# Mutations in a minibinder against ClpS

The binder covered a patch of the ATP-dependent Clp protease adapter protein ClpS, from Actinomycetota, made of helical segments and neighbouring loops. The helices presented aromatic rings alongside polar and charged side chains, and the loops added aliphatic groups and hydrogen-bonding partners. All structures and binding effects described here were computed, and none was measured.

Target sequence: MVDVSIAPPDIDFEQLAKQLADPDPQDVGERAWVTLVWNDPVNLMSYVSFVFQDYFGYSREEAERLMMQVHTEGRAVVSKGSREKAEADTIAMHGYSLWATYEQEG

Starting minibinder, 90 residues: SSPETQAHFEVFKAFVEALEGLDPDSEGFEEVFEELIAFLKGLSEQEQKDLWRAIEADEEVLRAFFRLIPAANKNRKVPKYYPFIFRFMQ

In silico complex, binder last:
Amino acid sequence: MVDVSIAPPDIDFEQLAKQLADPDPQDVGERAWVTLVWNDPVNLMSYVSFVFQDYFGYSREEAERLMMQVHTEGRAVVSKGSREKAEADTIAMHGYSLWATYEQEG
Amino acid sequence: SSPETQAHFEVFKAFVEALEGLDPDSEGFEEVFEELIAFLKGLSEQEQKDLWRAIEADEEVLRAFFRLIPAANKNRKVPKYYPFIFRFMQ
């Protein structure tokens, strides 16, 4: 997160470098962050599958597999990565009107 | 499908095509999208169901419509069309 107050005072170059690099958490010994999409009874399965294809670029087959997990298991992990990626992906899912959260594995 | 449903479907396609050609951030996009919603709301409940079946049967049109949903909600805190849209898509 970039704090607006950073602009007048010191830049944290270490934090900026980490944000720009966006390293795989496993490379630094940290558990990955995941984005979860939850079953929402008002959303069509075909729409959920569409969102996974459109935003993540997944194949139809993979998008339908994830959509079936949402439908049958109540939720699915739709992406993994840094905290920043998980947060961004969650916000994107909200923009598509899907019920989504993010959390650290474990 | 009935000739009325086919006529409604052609109107729906025309709206979707018009919206695809507009910048989602433009006033024109919002105006045309609101006209699409008004058209759908003007149909009876049965006409809406029949139209939706026709849309679902045409993958190209269905996917084009799905792309408009997040575009129509851009820069909004609360999506004002969601209750109607998701009911229509039953």

In the starting model, binder helix 4 lay across the target's aromatic residues. Binder Phe66 rested against target Ser46, Tyr47 and Phe50, and binder Arg63 and Arg67 also met Phe50. Binder Ile69 touched target Tyr47, binder Pro70 sat against target Tyr96, and binder Glu59 formed a salt bridge with target Arg60. From binder helix 5, Tyr82 and Phe86 reached target Ser97, while Met89 joined Trp52 of helix 3 against target Leu44.

Each trial mutated the best binder so far, called the template, and was compared with it.

## Trial 1

Arginine 63 to phenylalanine with phenylalanine 66 to glutamate lowered predicted affinity. Both original helix 4 residues had touched target Phe50, and the variant could not be placed reliably. Burying a carboxylate against aromatic rings was a plausible cost, although the two effects could not be separated.

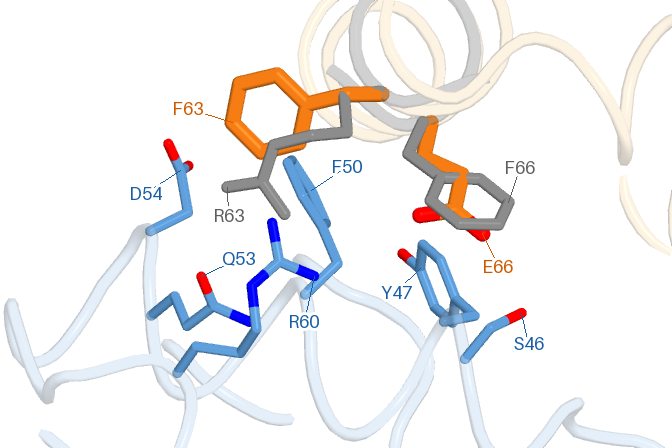
Arginine 63 to phenylalanine and phenylalanine 66 to glutamate, laid onto the template pose, with old side chains gray, new ones orange and target residues including Tyr47 and Phe50 blue. Each close-up shows one of several predicted models, with close polar atoms joined by dashes; the text goes by what most predictions agree on, which may be fewer bonds.

## Trial 2

Phenylalanine 86 to threonine left predicted affinity about the same. On helix 5, the ring had leaned on target Ser97, whereas threonine met target Val42, and binder Tyr82 gained a hydrogen bond to target Asn43. The new contacts may have offset the lost one, suggesting that this position did not require an aromatic ring. The mutation was not kept.

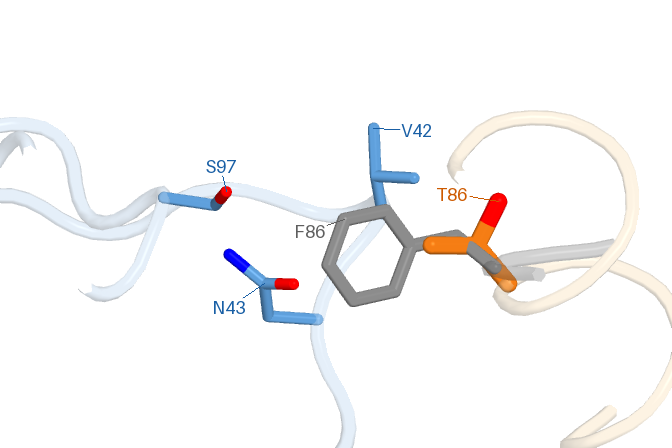
Phenylalanine 86 to threonine beside target Val42, Asn43 and Ser97.

## Trial 3

With arginine 63 to serine and arginine 67 to asparagine, predicted affinity was lower. The arginines, a turn apart on helix 4, had both lain against target Phe50; where their replacements sat was uncertain. Arginine can cover a ring with its long carbon chain and flat guanidinium group, and shorter polar residues probably lacked that reach.

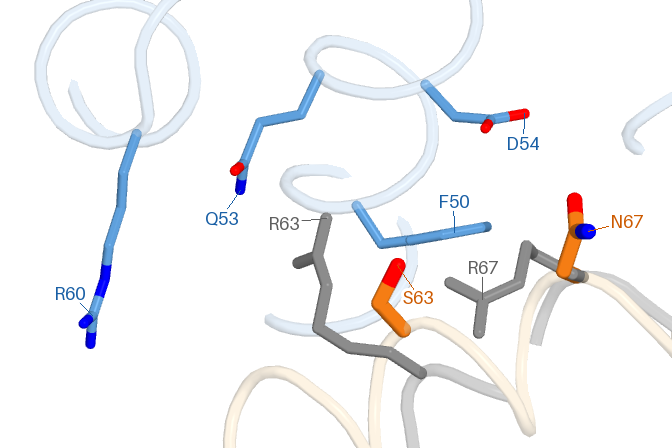
Arginine 63 to serine and arginine 67 to asparagine near target Phe50, Gln53, Asp54 and Arg60.

## Trial 4

Phenylalanine 86 to leucine and methionine 89 to valine together gave a lower predicted affinity. These helix 5 positions had contacted target Ser97 and Leu44 respectively, and no dependable binding geometry emerged for the variant. Since position 86 had tolerated threonine, suspicion fell on valine 89, which was shorter than methionine and less suited to a helix, but it was not tested alone.

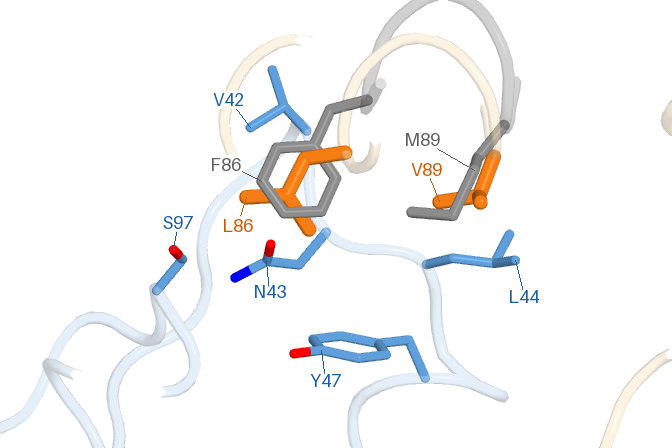
Phenylalanine 86 to leucine and methionine 89 to valine near target Val42, Leu44 and Ser97.

## Trial 5

Proline 70 to serine lowered predicted affinity. The proline ring on helix 4 had rested against target Tyr96, while the serine variant's placement was unresolved. Proline often pairs well with aromatic faces, so a small hydroxyl side chain may have given up useful nonpolar contact. A change in local helix shape was also possible.

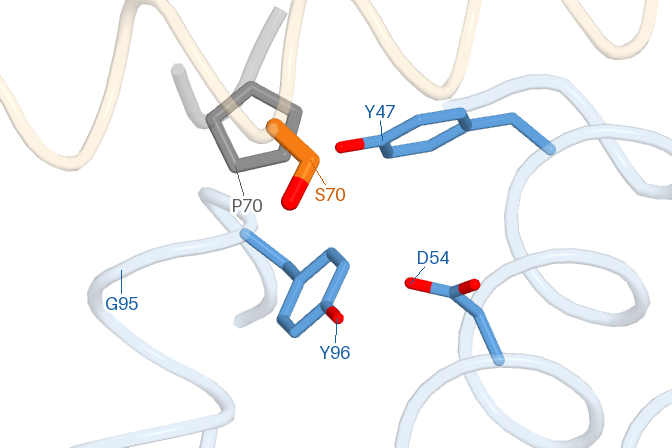
Proline 70 to serine, laid onto the template pose near target Tyr47, Gly95 and Tyr96.

## Trial 6

After arginine 63 to lysine and phenylalanine 86 to glutamine, predicted affinity came out lower. The original residues had met target Phe50 and Ser97 respectively, but the new complex was too uncertain to assign contacts. Lysine kept the positive charge without the flat guanidinium group, which may have mattered beside a ring. This trial alone could not apportion the loss.

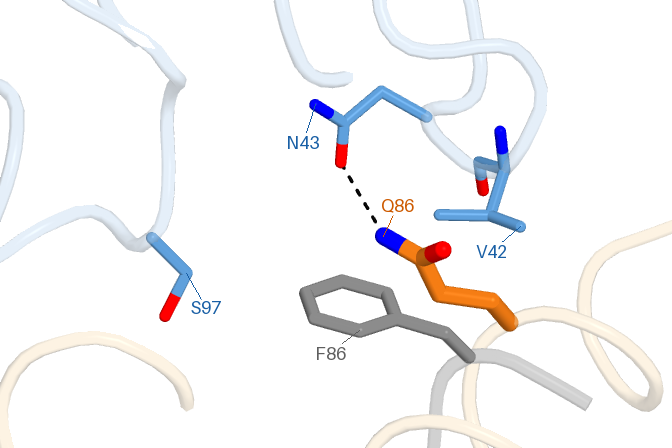
Phenylalanine 86 to glutamine beside target Val42, Asn43 and Ser97.

## Trial 7

The pairing of phenylalanine 66 to lysine with asparagine 73 to arginine had lower predicted affinity than the template. On helix 4, Phe66 had fitted against target Ser46, Tyr47 and Phe50, while Asn73 only grazed target Ser97. The variant had no trustworthy pose. As in trial 1, a charge replaced the ring at position 66, hinting that neither sign suited this site.

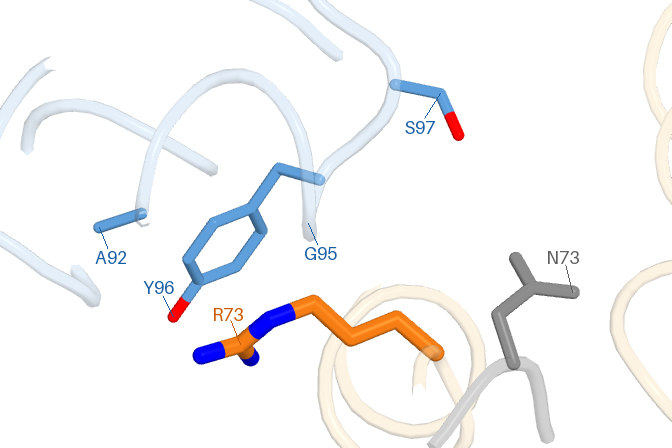
Asparagine 73 to arginine, laid onto the template pose near target Ala92, Gly95, Tyr96 and Ser97.

## Trial 8

Phenylalanine 66 to glycine, made alone, lowered predicted affinity. It removed the side chain that had spanned target Ser46, Tyr47 and Phe50, and the model no longer positioned the binder with confidence. This isolated the importance of binder Phe66, though glycine could have loosened helix 4 as well as leaving a gap.

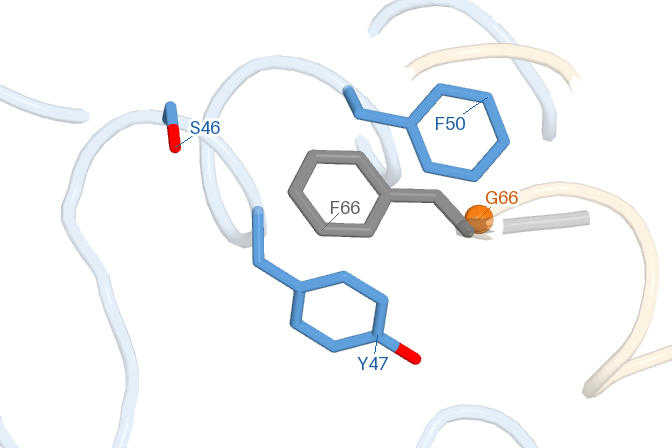
Phenylalanine 66 to glycine, laid onto the template pose beside target Ser46, Tyr47 and Phe50.

## Trial 9

With tyrosine 82 to asparagine, predicted affinity was essentially unchanged. The helix 5 tyrosine had lain against target Ser97 and hydrogen-bonded to it, whereas asparagine hardly reached it. The binder shifted, bringing its Phe84 against target Val42, which may have compensated. The starting design remained the template.

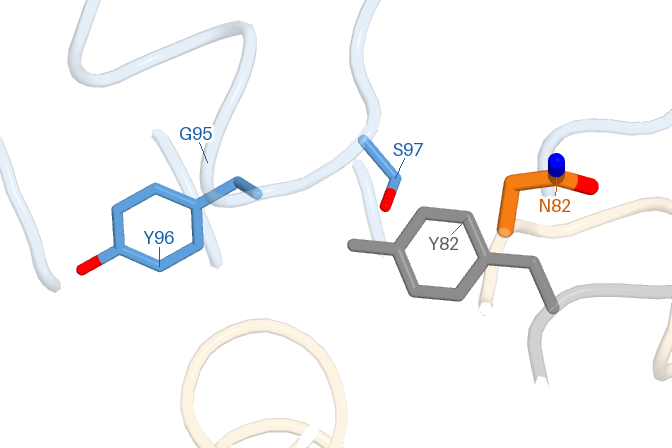
Tyrosine 82 to asparagine near target Gly95, Tyr96 and Ser97.

## Trial 10

Arginine 63 to tryptophan made predicted affinity much higher. Tryptophan preserved this helix 4 position's contact with target Phe50 and extended it to target Gln53. Farther along the helix, binder Asn73 gained a hydrogen bond to the backbone of target Gly95. The broad, rigid indole probably covered this surface more fully than a flexible arginine, and may have helped seat the whole helix. This variant became the template.

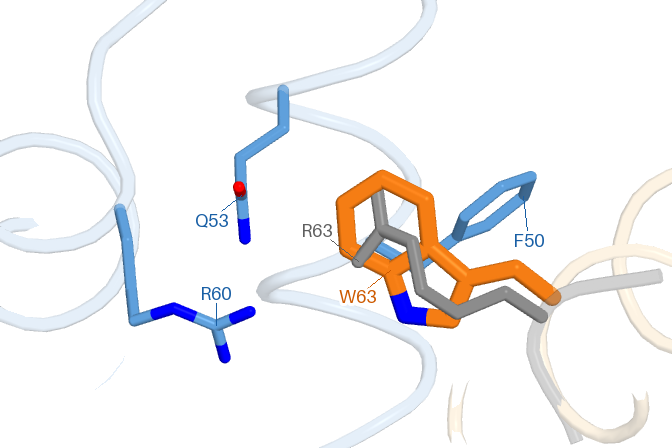
Arginine 63 to tryptophan beside target Phe50, Gln53 and Arg60.

## Trial 11

Arginine 76 to proline with phenylalanine 86 to glutamine gave a higher predicted affinity. In this template binder Phe86 lay against target Val42; glutamine kept that contact and added a hydrogen bond to target Asn43. Binder Asn73 also gained a hydrogen bond to target Ser97. Position 76, in a binder loop, made no persistent target contact before or after.

An amide seemed well suited to this partly polar edge, although proline might have contributed by stiffening the loop. The result also made lysine 63 the likelier source of the loss in trial 6. Both mutations were carried forward.

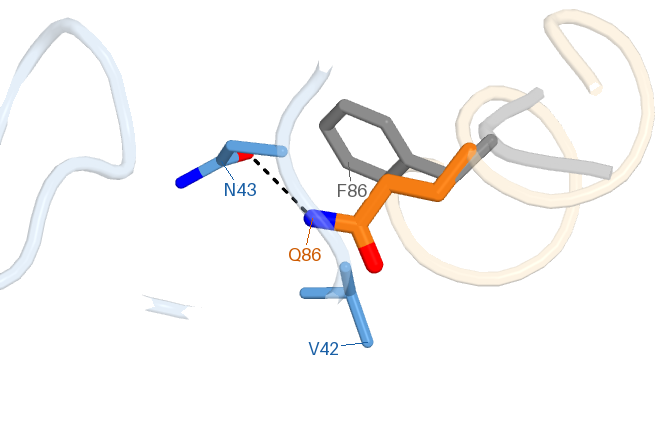
Phenylalanine 86 to glutamine beside target Val42 and Asn43.

## Trial 12

Isoleucine 55 to valine and tyrosine 82 to phenylalanine made little difference to predicted affinity. Neither residue at position 55, on helix 3, engaged the target steadily. Binder Tyr82 had by now been hydrogen-bonding to target Asn43, and phenylalanine lost that bond while staying against target Ser97. The hydroxyl therefore appeared dispensable. The template was retained.

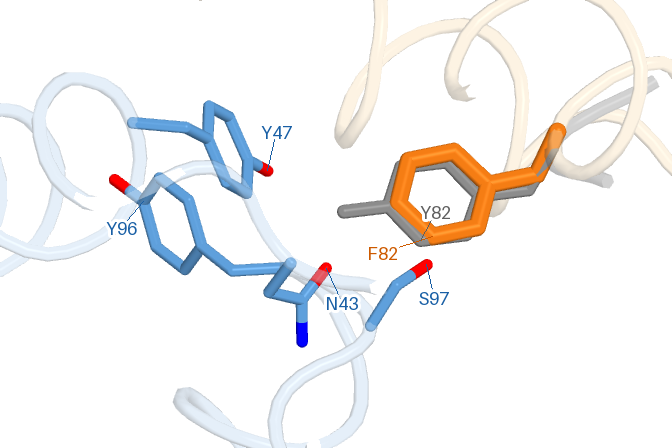
Tyrosine 82 to phenylalanine among target Asn43, Tyr47, Tyr96 and Ser97.

## Trial 13

For glutamate 59 to serine combined with glutamine 86 to glutamate, predicted affinity was lower. Serine on helix 4 lost the salt bridge to target Arg60. Glutamate on helix 5 still touched target Val42 but no longer hydrogen-bonded to target Asn43, perhaps because a carboxylate lacks the amide's donor. Either loss, or both, could have explained the decline.

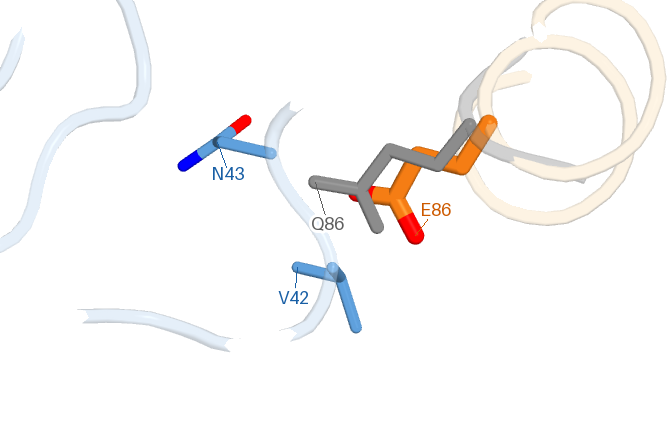
Glutamine 86 to glutamate beside target Val42 and Asn43.

## Trial 14

Phenylalanine 66 to methionine with tyrosine 82 to threonine left predicted affinity far lower. The template's contacts with target Ser46, Tyr47 and Phe50 at one position, and Asn43 and Ser97 at the other, could not be followed in the uncertain model. Because position 82 had tolerated other residues, the likelier cause was that methionine, though hydrophobic, could not stand in for a flat ring.

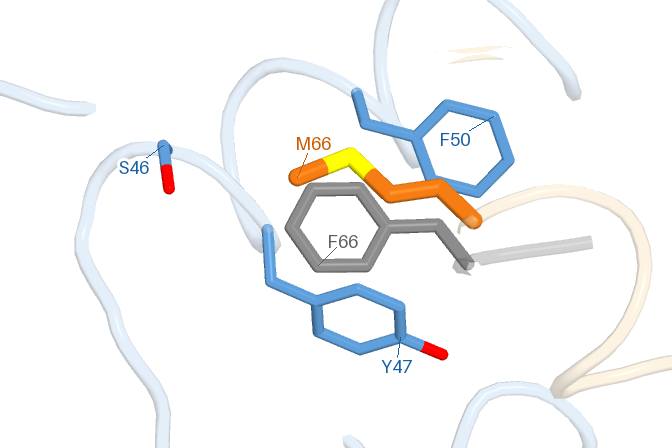
Phenylalanine 66 to methionine beside target Ser46, Tyr47 and Phe50.

## Trial 15

With aspartate 25 to leucine and tyrosine 82 to valine, predicted affinity was higher. Position 25, in a binder loop, had no lasting target contact in either form. Valine on helix 5 gave up the hydrogen bond to target Asn43 and only brushed target Ser97. The contacts did not explain the gain, and neither mutation could be credited alone. Both entered the template.

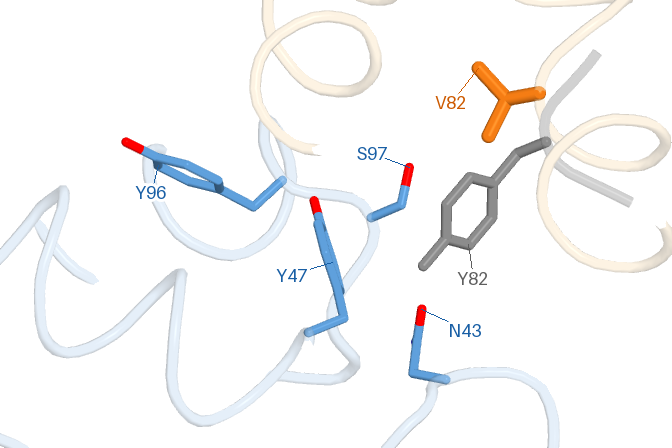
Tyrosine 82 to valine among target Asn43, Tyr47, Tyr96 and Ser97.

## Trial 16

Phenylalanine 66 to methionine and proline 70 to threonine lowered predicted affinity sharply. On helix 4, Phe66 had met target Ser46, Tyr47 and Phe50, and Pro70 had met target Tyr96. The variant could not be located reliably on the target. Altering both probably spoiled the fit to the aromatic patch, in line with the single mutations of trials 5 and 8.

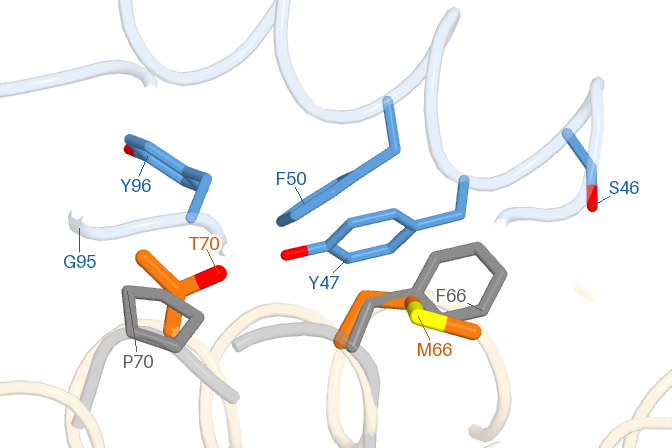
Phenylalanine 66 to methionine and proline 70 to threonine, laid onto the template pose near target Tyr47, Phe50 and Tyr96.

## Trial 17

Proline 70 to asparagine produced a much lower predicted affinity. Proline had been seated against target Tyr96, and the new model was too doubtful to show what replaced that contact. Together with the serine result, this suggested that a polar side chain was a poor substitute for the compact nonpolar ring or for its constraint on the backbone.

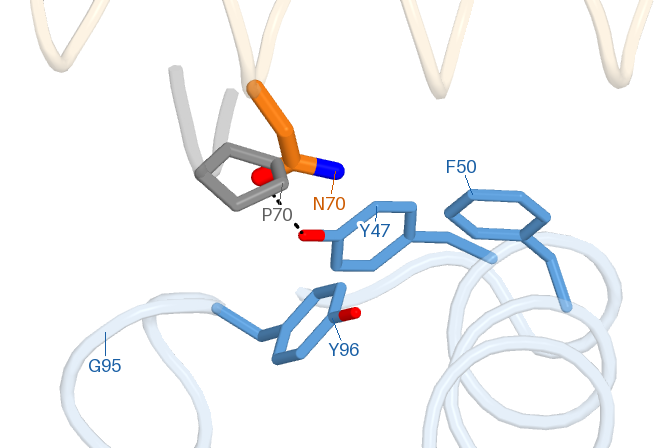
Proline 70 to asparagine near target Tyr47, Phe50, Gly95 and Tyr96.

## Trial 18

When glutamate 59 to leucine accompanied phenylalanine 66 to isoleucine, predicted affinity was far lower. No convincing arrangement of the complex was obtained. Leucine could not supply the charge that had paired with target Arg60, and branched isoleucine probably fitted target Ser46, Tyr47 and Phe50 less well than a planar ring. The share of each helix 4 mutation remained unknown.

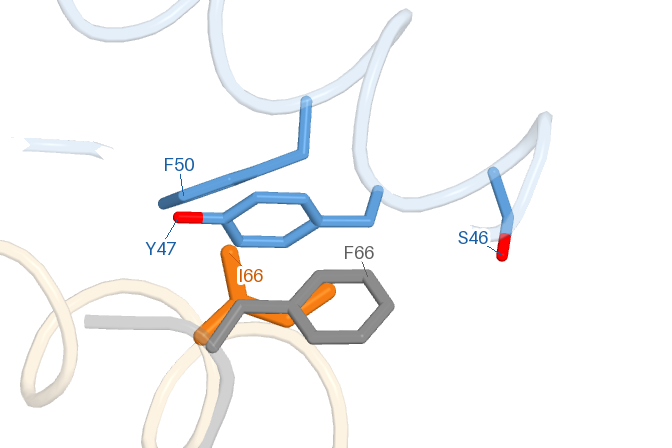
Phenylalanine 66 to isoleucine, laid onto the template pose beside target Ser46, Tyr47 and Phe50.

## Trial 19

Phenylalanine 66 to isoleucine with proline 70 to methionine gave a much lower predicted affinity. The original pair had covered target Ser46, Tyr47, Phe50 and Tyr96, while the variant's binding mode was undetermined. Both replacements were nonpolar, so hydrophobicity alone seemed insufficient on this face of helix 4, and shape probably mattered too.

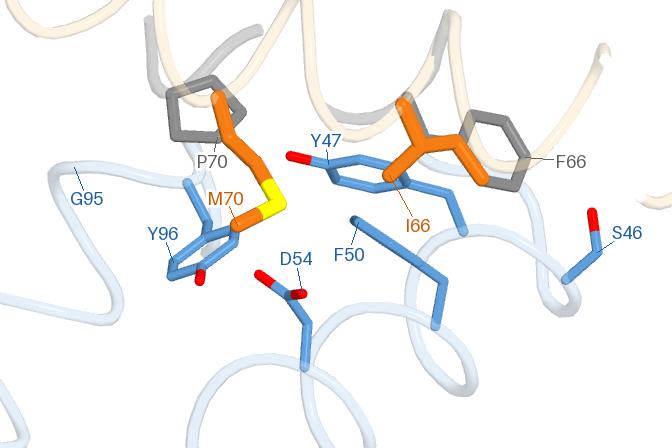
Phenylalanine 66 to isoleucine and proline 70 to methionine, laid onto the template pose near target Tyr47, Phe50 and Tyr96.

## The final design and what the predictions favored

The template from trial 15 ranked best, with a predicted affinity much higher than that of the start. It carried aspartate 25 to leucine, arginine 63 to tryptophan, arginine 76 to proline, tyrosine 82 to valine and phenylalanine 86 to glutamine.

Final sequence: SSPETQAHFEVFKAFVEALEGLDPLSEGFEEVFEELIAFLKGLSEQEQKDLWRAIEADEEVLWAFFRLIPAANKNPKVPKYVPFIQRFMQ

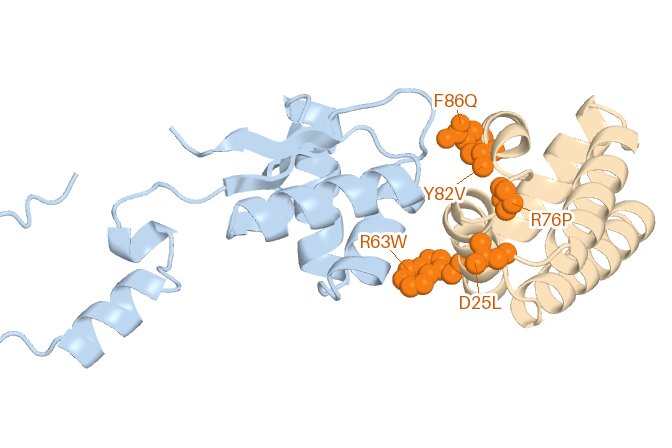
The whole final complex, with the target pale blue, the binder pale orange and the side chains that differ from the start as orange spheres.

The predictions favored a binder helix that presented rings to target Tyr47, Phe50 and Tyr96. Tryptophan at binder position 63 gave the only large gain, and every variant that replaced binder Phe66 or Pro70 had lower predicted affinity. Binder Arg67 and Ile69 completed this face, and binder Trp52 and Met89 covered target Leu44, though none of these four was tested alone.

Around that core, the favored design made polar contacts. Binder Glu59 paired with target Arg60, and binder Asn73 hydrogen-bonded to target Ser97 and the Gly95 backbone. Binder Gln86 bonded to target Asn43, and binder Gln90 to the backbone of target Val42. Binder position 82 was permissive and did not appear to need a ring or a hydrogen bond.

On these predictions, a binder for this surface should keep a broad aromatic at 63, phenylalanine at 66 and proline at 70, with more tentative preferences for an acid at 59 and a neutral amide at 86. It should avoid glycine and probably charged or aliphatic residues at 66, and small polar residues at 70.